# Minibinder mutations against the antitoxin HigA

The target was the antitoxin HigA from Bacteroidales.

Target sequence: MNTQTRHFFDPAKLPAVYHPGETLYEKLQEMGMEVKEFATKISIPEEVIVSVIKGQGSITPKMAETFEMITKIPAYMWLRHQKSYDDFIARKKTSL

Starting binder: MSEEEEALEILEELIEDVFENYGSLTDRKYRFKAFIIIILFLEYILENYGDDLPPEEIEAVEYLYNYFMYMAIKELRKMQAEEEEEE

Predicted structure:
Amino acid sequence: MNTQTRHFFDPAKLPAVYHPGETLYEKLQEMGMEVKEFATKISIPEEVIVSVIKGQGSITPKMAETFEMITKIPAYMWLRHQKSYDDFIARKKTSL
Amino acid sequence: MSEEEEALEILEELIEDVFENYGSLTDRKYRFKAFIIIILFLEYILENYGDDLPPEEIEAVEYLYNYFMYMAIKELRKMQAEEEEEE
Repeated sequence: MNTQTRHFFDPAKLPAVYHPGETLYEKLQEMGMEVKEFATKISIPEEVIVSVIKGQGSITPKMAETFEMITKIPAYMWLRHQKSYDDFIARKKTSL
Repeated sequence: MSEEEEALEILEELIEDVFENYGSLTDRKYRFKAFIIIILFLEYILENYGDDLPPEEIEAVEYLYNYFMYMAIKELRKMQAEEEEEE
């Protein structure tokens, strides 16, 4: 308890949070699958997938189901990761 | 008292154990389980004590939730890369 100066726990030094789109991109790279190919396989417009990868678009329940089909990462993990990002961003905005 | 304080202390101990032993945790399955347990505990804190804790502590808990979710999924991806038939 006396040596708790860890970077991850210090709120004043927290880096930006991870958007699940970063995880999606990393997984596609691991699979050797291009974003266009992925979008085609799940019948979602490429620009929607690109927006998620850029951290601009949100993962919907339908998307999470299709992400699970291809990546084998459970849909609920995609959704909870997205929610954690959304909640943190929303809290930062309540400073008004 | 201090159920919320007690829960935060347990969480801090868990996180410290994981980070102090991260380099020596060679079994990916146990690392994944450790991250999942931390995530579930963070979720419990947010659901049961979110209105009772100082805002800066809630912000840290929410950050840790996101971080450990990212790390748990990363471990899962690594297990998938190492996957062999379990049949």

All structures and binding outcomes here were computed, not measured.

## Helix 3 and its neighbors

The first step made E43->R + E62->D + Y70->N in the starting binder, the initial baseline. E43 on helix 2 had formed a salt bridge with target R80; on helix 3, E62 had paired with target R91 and Y70 had hydrogen-bonded to target E26. Predicted affinity fell sharply, and the mutations were dropped. D62 kept its salt bridge, N70 lost the hydrogen bond, and R43 sat near target R80. Charge repulsion was a plausible cause, though no mutation was isolated.

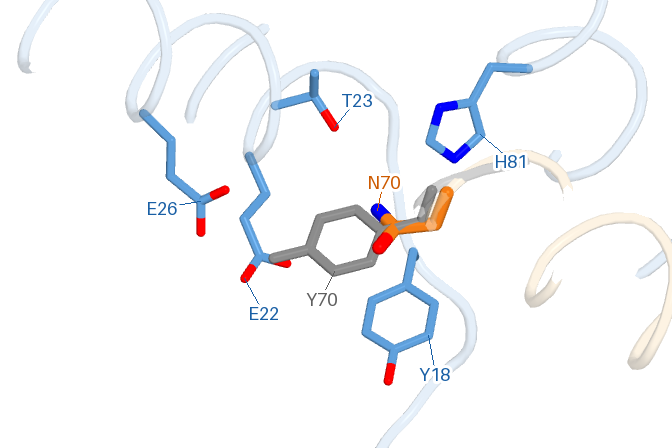
Y70->N, with the old side chain gray, the new one orange, and target residues including Y18, E26 and H81 blue. Throughout, dashed lines are the polar contacts of just the one model drawn; the description keeps to bonds found in a majority of the models.

Y65->H changed a helix 3 residue resting on target S84. It was predicted to be neutral, and the baseline stayed. H65 kept the contact and added a hydrogen bond, while binder N66 bonded to that serine through its backbone instead. One ring apparently stood in for another.

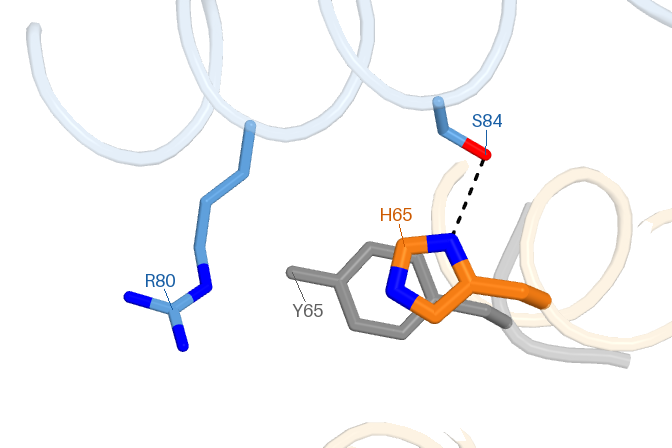
Y65->H beside target R80 and S84.

I58->H + E59->Y + Q80->Y altered both ends of helix 3. I58 had touched target R91, E59 had paired with target K92, and Q80 had hydrogen-bonded to target K27 and the backbone of T71 and K72. The set was computed to be strongly unfavorable and was discarded. H58 hydrogen-bonded to target R91 and Y59 reached target P11 and L14, but the salt bridge vanished and Y80 held only target K72. The lost polar contacts may have outweighed the added packing.

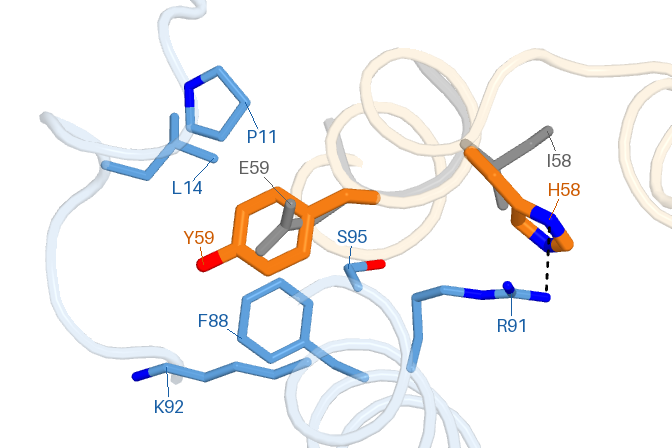
I58->H + E59->Y among target P11, L14, F88, R91 and K92.

## Around target F8 and F9

E16->N replaced a helix 1 residue that only grazed target Q4 and R6. Predicted affinity held steady, leaving the baseline in place. N16 lay against target F8, a peripheral contact that seemed to add little.

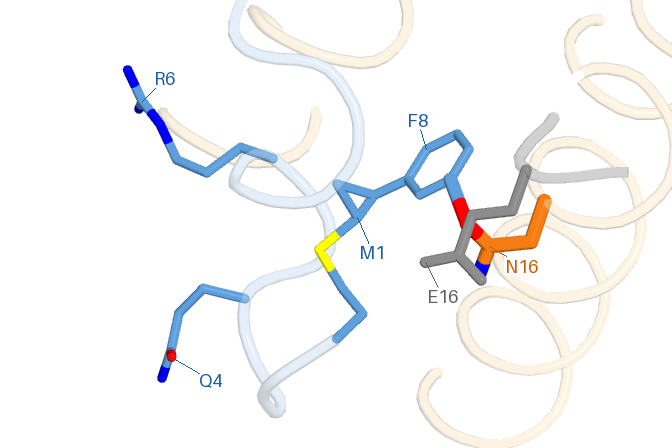
E16->N near target Q4, R6 and F8.

E16->D + L64->F + Q80->F changed that same edge residue, the hydrogen-bonding Q80, and helix 3's L64, which had nestled against target F8 and F9. The design scored below the baseline and was set aside. D16 had no stable partner, F64 shifted to target F9, L14 and P15, and F80 leaned on target K72. Phenylalanine's inability to replace glutamine's hydrogen bonds may have contributed.

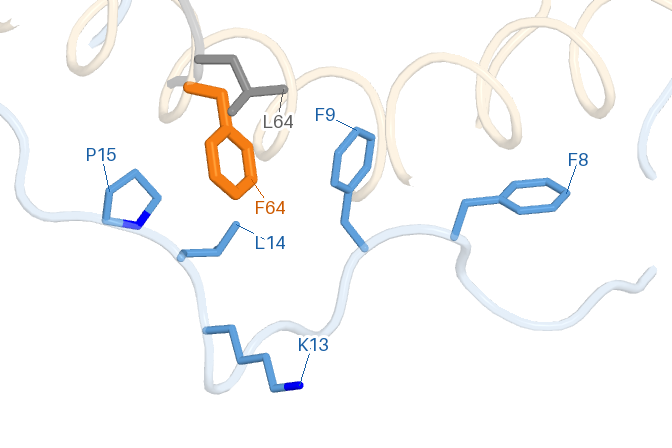
L64->F among target F8, F9, L14 and P15.

## Along the binding face of helix 3

R77->Y replaced a binder arginine that had formed salt bridges with target E26 and E30. It was predicted to diminish binding and was not kept. Y77 touched target T23, K27 and I73 and hydrogen-bonded to E26, but a neutral ring probably suited this acidic pair less than a positive charge did.

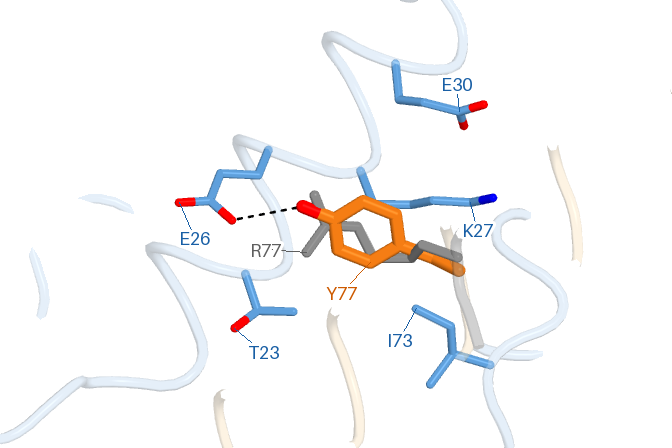
R77->Y with target T23, E26, K27, E30 and I73.

Y63->E exchanged a binder ring lying across target L14, P15, V17 and F88 for an acid. The result scored level with the baseline, which was retained. E63 touched only target V17 and F88, so the ring's wider reach appeared dispensable.

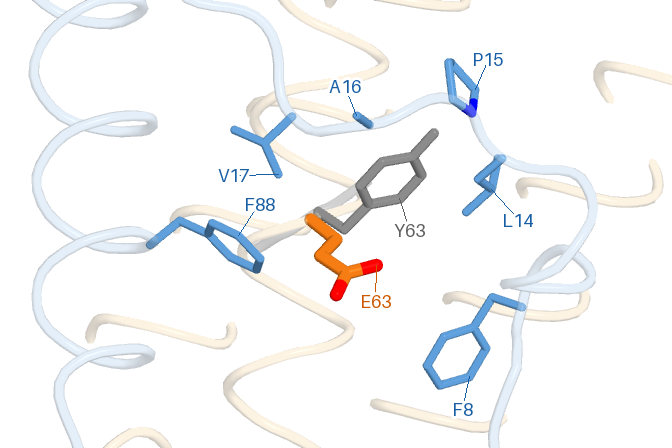
Y63->E against target L14, P15, V17 and F88.

Q80->M changed only the binder glutamine bonded to target K27, T71 and K72. Predicted affinity fell, so Q80 stayed. M80 rested on target K72 without hydrogen bonds, and binder L76 lost contact with target I73. Since methionine is similar in size, the missing amide was the likely cause.

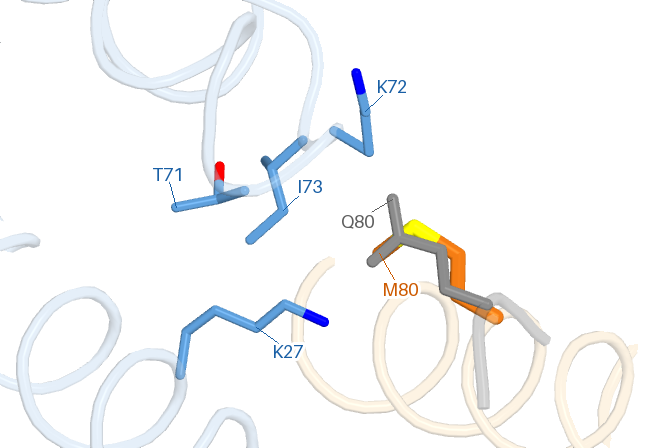
Q80->M beside target K27, T71, K72 and I73.

M69->A shortened a side chain midway along helix 3 that had pressed against target R80 and H81. It was predicted to boost binding and entered the baseline. A69 touched only target H81, and binder Y70 lost its hydrogen bond to target E26. These contacts did not explain the gain, although a smaller residue may have eased crowding between the helices.

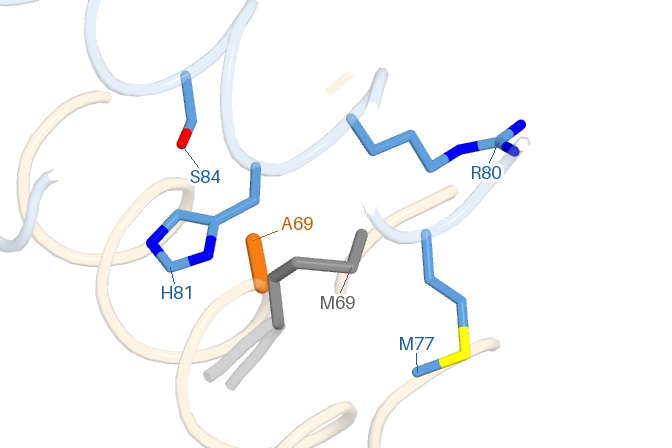
M69->A facing target M77, R80, H81 and S84.

On this baseline, R77->V replaced the binder's partner for target E26 and E30. The mutation was computed to be unfavorable and was dropped. V77 touched only target K27. As with tyrosine, both salt bridges disappeared, again suggesting that the charge mattered.

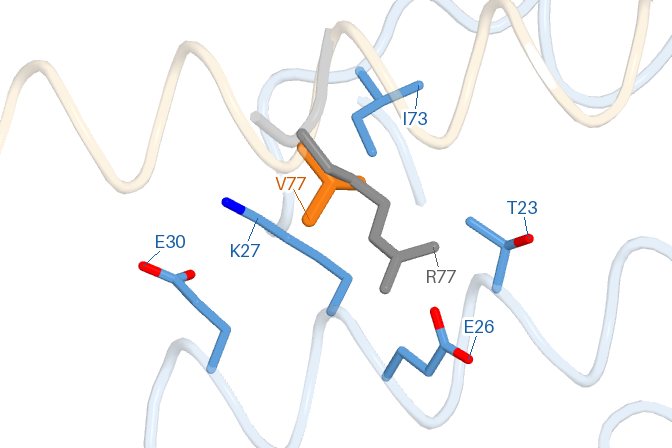
R77->V near target E26, K27 and E30.

## Around target I73, M77 and R80

E5->Q + E57->I + L76->M combined mutations on helices 1 and 3. Both glutamates had brushed target R6, E57 also F9, while L76 had covered target I73 and M77. The combination was predicted to be deleterious and was discarded. Q5 and I57 made no lasting contacts, M76 added target P74, and binder E59 lost its salt bridge to target K92. That loss may have mattered, but no single mutation could be blamed.

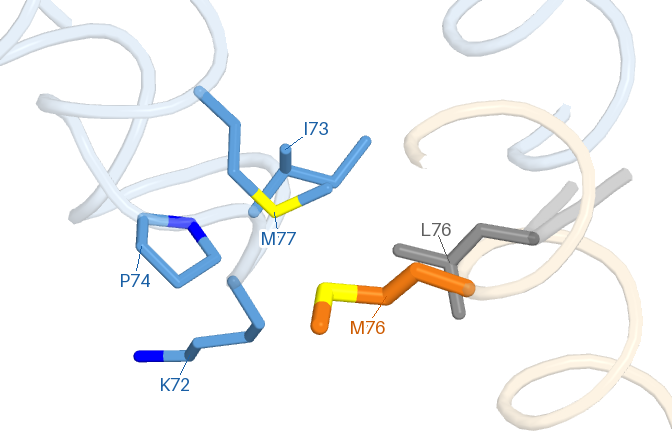
L76->M over target I73, P74 and M77.

I36->E + Y70->R + L76->Y came next. I36 on helix 2 had lacked a stable partner, Y70 had lain on target Y18 and H81, and L76 on target I73 and M77. Predicted affinity rose, and all three joined M69->A in the baseline. E36 took over the salt bridge to target R80 from binder E43, R70 kept the tyrosine's contacts, and Y76 extended to target P74. A better-placed acid or broader nonpolar packing could have helped, but their effects were not separated.

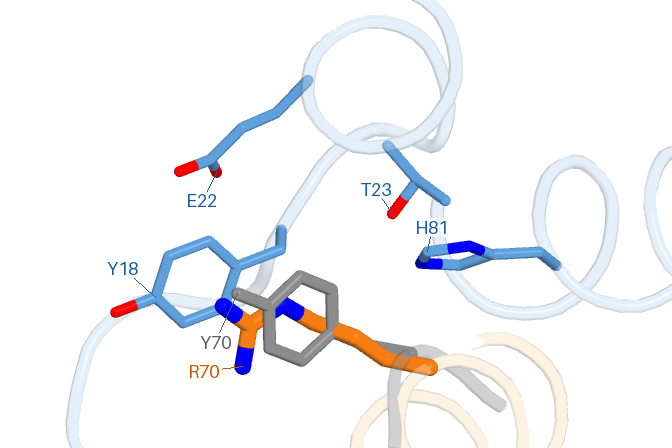
Y70->R beside target Y18, E22, T23 and H81.

## The target helix from S84 to R91

Y65->Q removed the binder ring that by then lay against target R80 and S84. The design scored below the baseline, so Y65 remained. Q65 merely skimmed target S84, and binder E62 and I73 each lost a packing contact. Given that histidine had been tolerated, this surface seemed to prefer a flat ring.

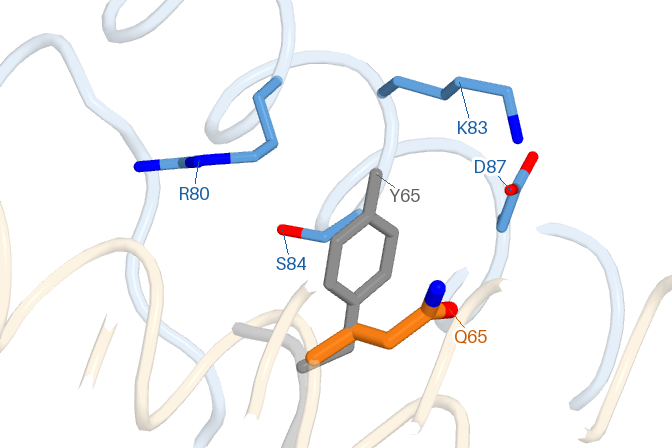
Y65->Q near target R80, K83, S84 and D87.

E62->L replaced a binder acid that had touched target D87 and paired with R91. Predicted binding was essentially unchanged, and the baseline stood. L62 fitted against target D87, F88 and R91, so nonpolar contact may have offset the lost salt bridge.

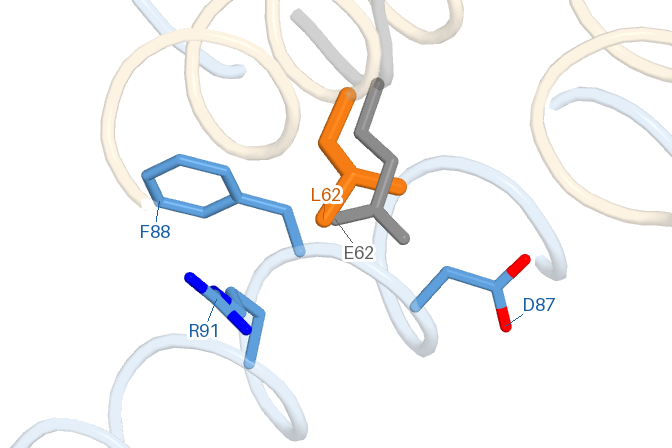
E62->L against target D87, F88 and R91.

## The periphery and target E26, K27 and E30

I15->M + A81->R + E87->Q changed binder residues in helix 1, helix 3 and the terminal loop, none in steady contact with the target. The step was predicted to be neutral and was not carried forward. M15 and Q87 found no partner, while R81 formed a salt bridge with target E30. That acid was already paired with binder R77, perhaps leaving little to gain.

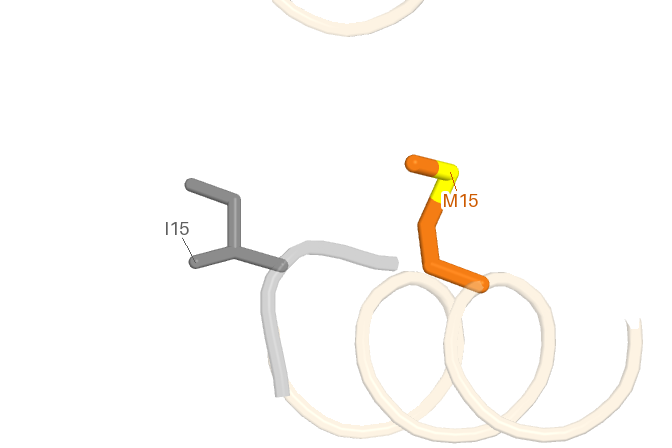
I15->M, with the old binder laid onto the new pose and no target residue near enough to draw.

Y65->R + R77->Q + Q80->F replaced the binder's ring on target R80 and S84, its salt bridges to target E26 and E30, and its hydrogen bonds around target K72. Predicted affinity fell, and the baseline was kept. R65 paired with target D87 but approached the like-charged K83, Q77 hydrogen-bonded to target K27, and F80 only leaned on target K72. Binder R70 and K74 picked up salt bridges to target E26, apparently without making up for the losses.

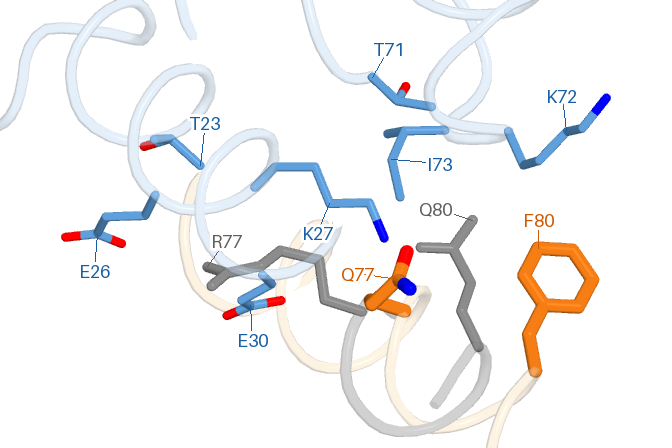
R77->Q + Q80->F among target E26, K27, E30, T71 and K72.

## The whole interface

The best design carried I36->E + M69->A + Y70->R + L76->Y. It scored far above the start, with a confidently predicted interface.

Final binder: MSEEEEALEILEELIEDVFENYGSLTDRKYRFKAFEIIILFLEYILENYGDDLPPEEIEAVEYLYNYFARMAIKEYRKMQAEEEEEE

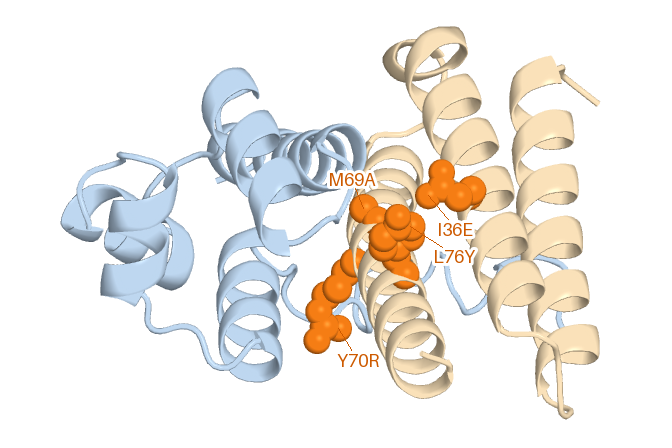
The final complex, with the target pale blue, the binder pale orange, and side chains that differ from the start as orange spheres.

The predictions favored a binder that laid helix 3 along HigA with two polar anchors: a positive R77 for target E26 and E30, and the Q80 amide for target K27 and the backbone of T71 and K72. Mid-helix, they favored a small residue at binder position 69 and a ring at 65. Binder N66 and I73 also sat centrally but were never varied.

Binder E36, R70 and Y76 were favored as a group, supplying an acid for target R80, a long side chain across target Y18 and H81, and a ring over target I73, P74 and M77. Binder positions 16, 62 and 63 each tolerated a single substitution. The predictions argued against neutral residues at 77, nonpolar or aromatic ones at 80, and losing the ring at 65, and more tentatively against a positive charge facing target R80 or giving up the salt bridge to target K92. Extra contacts alone did not reliably raise predicted affinity.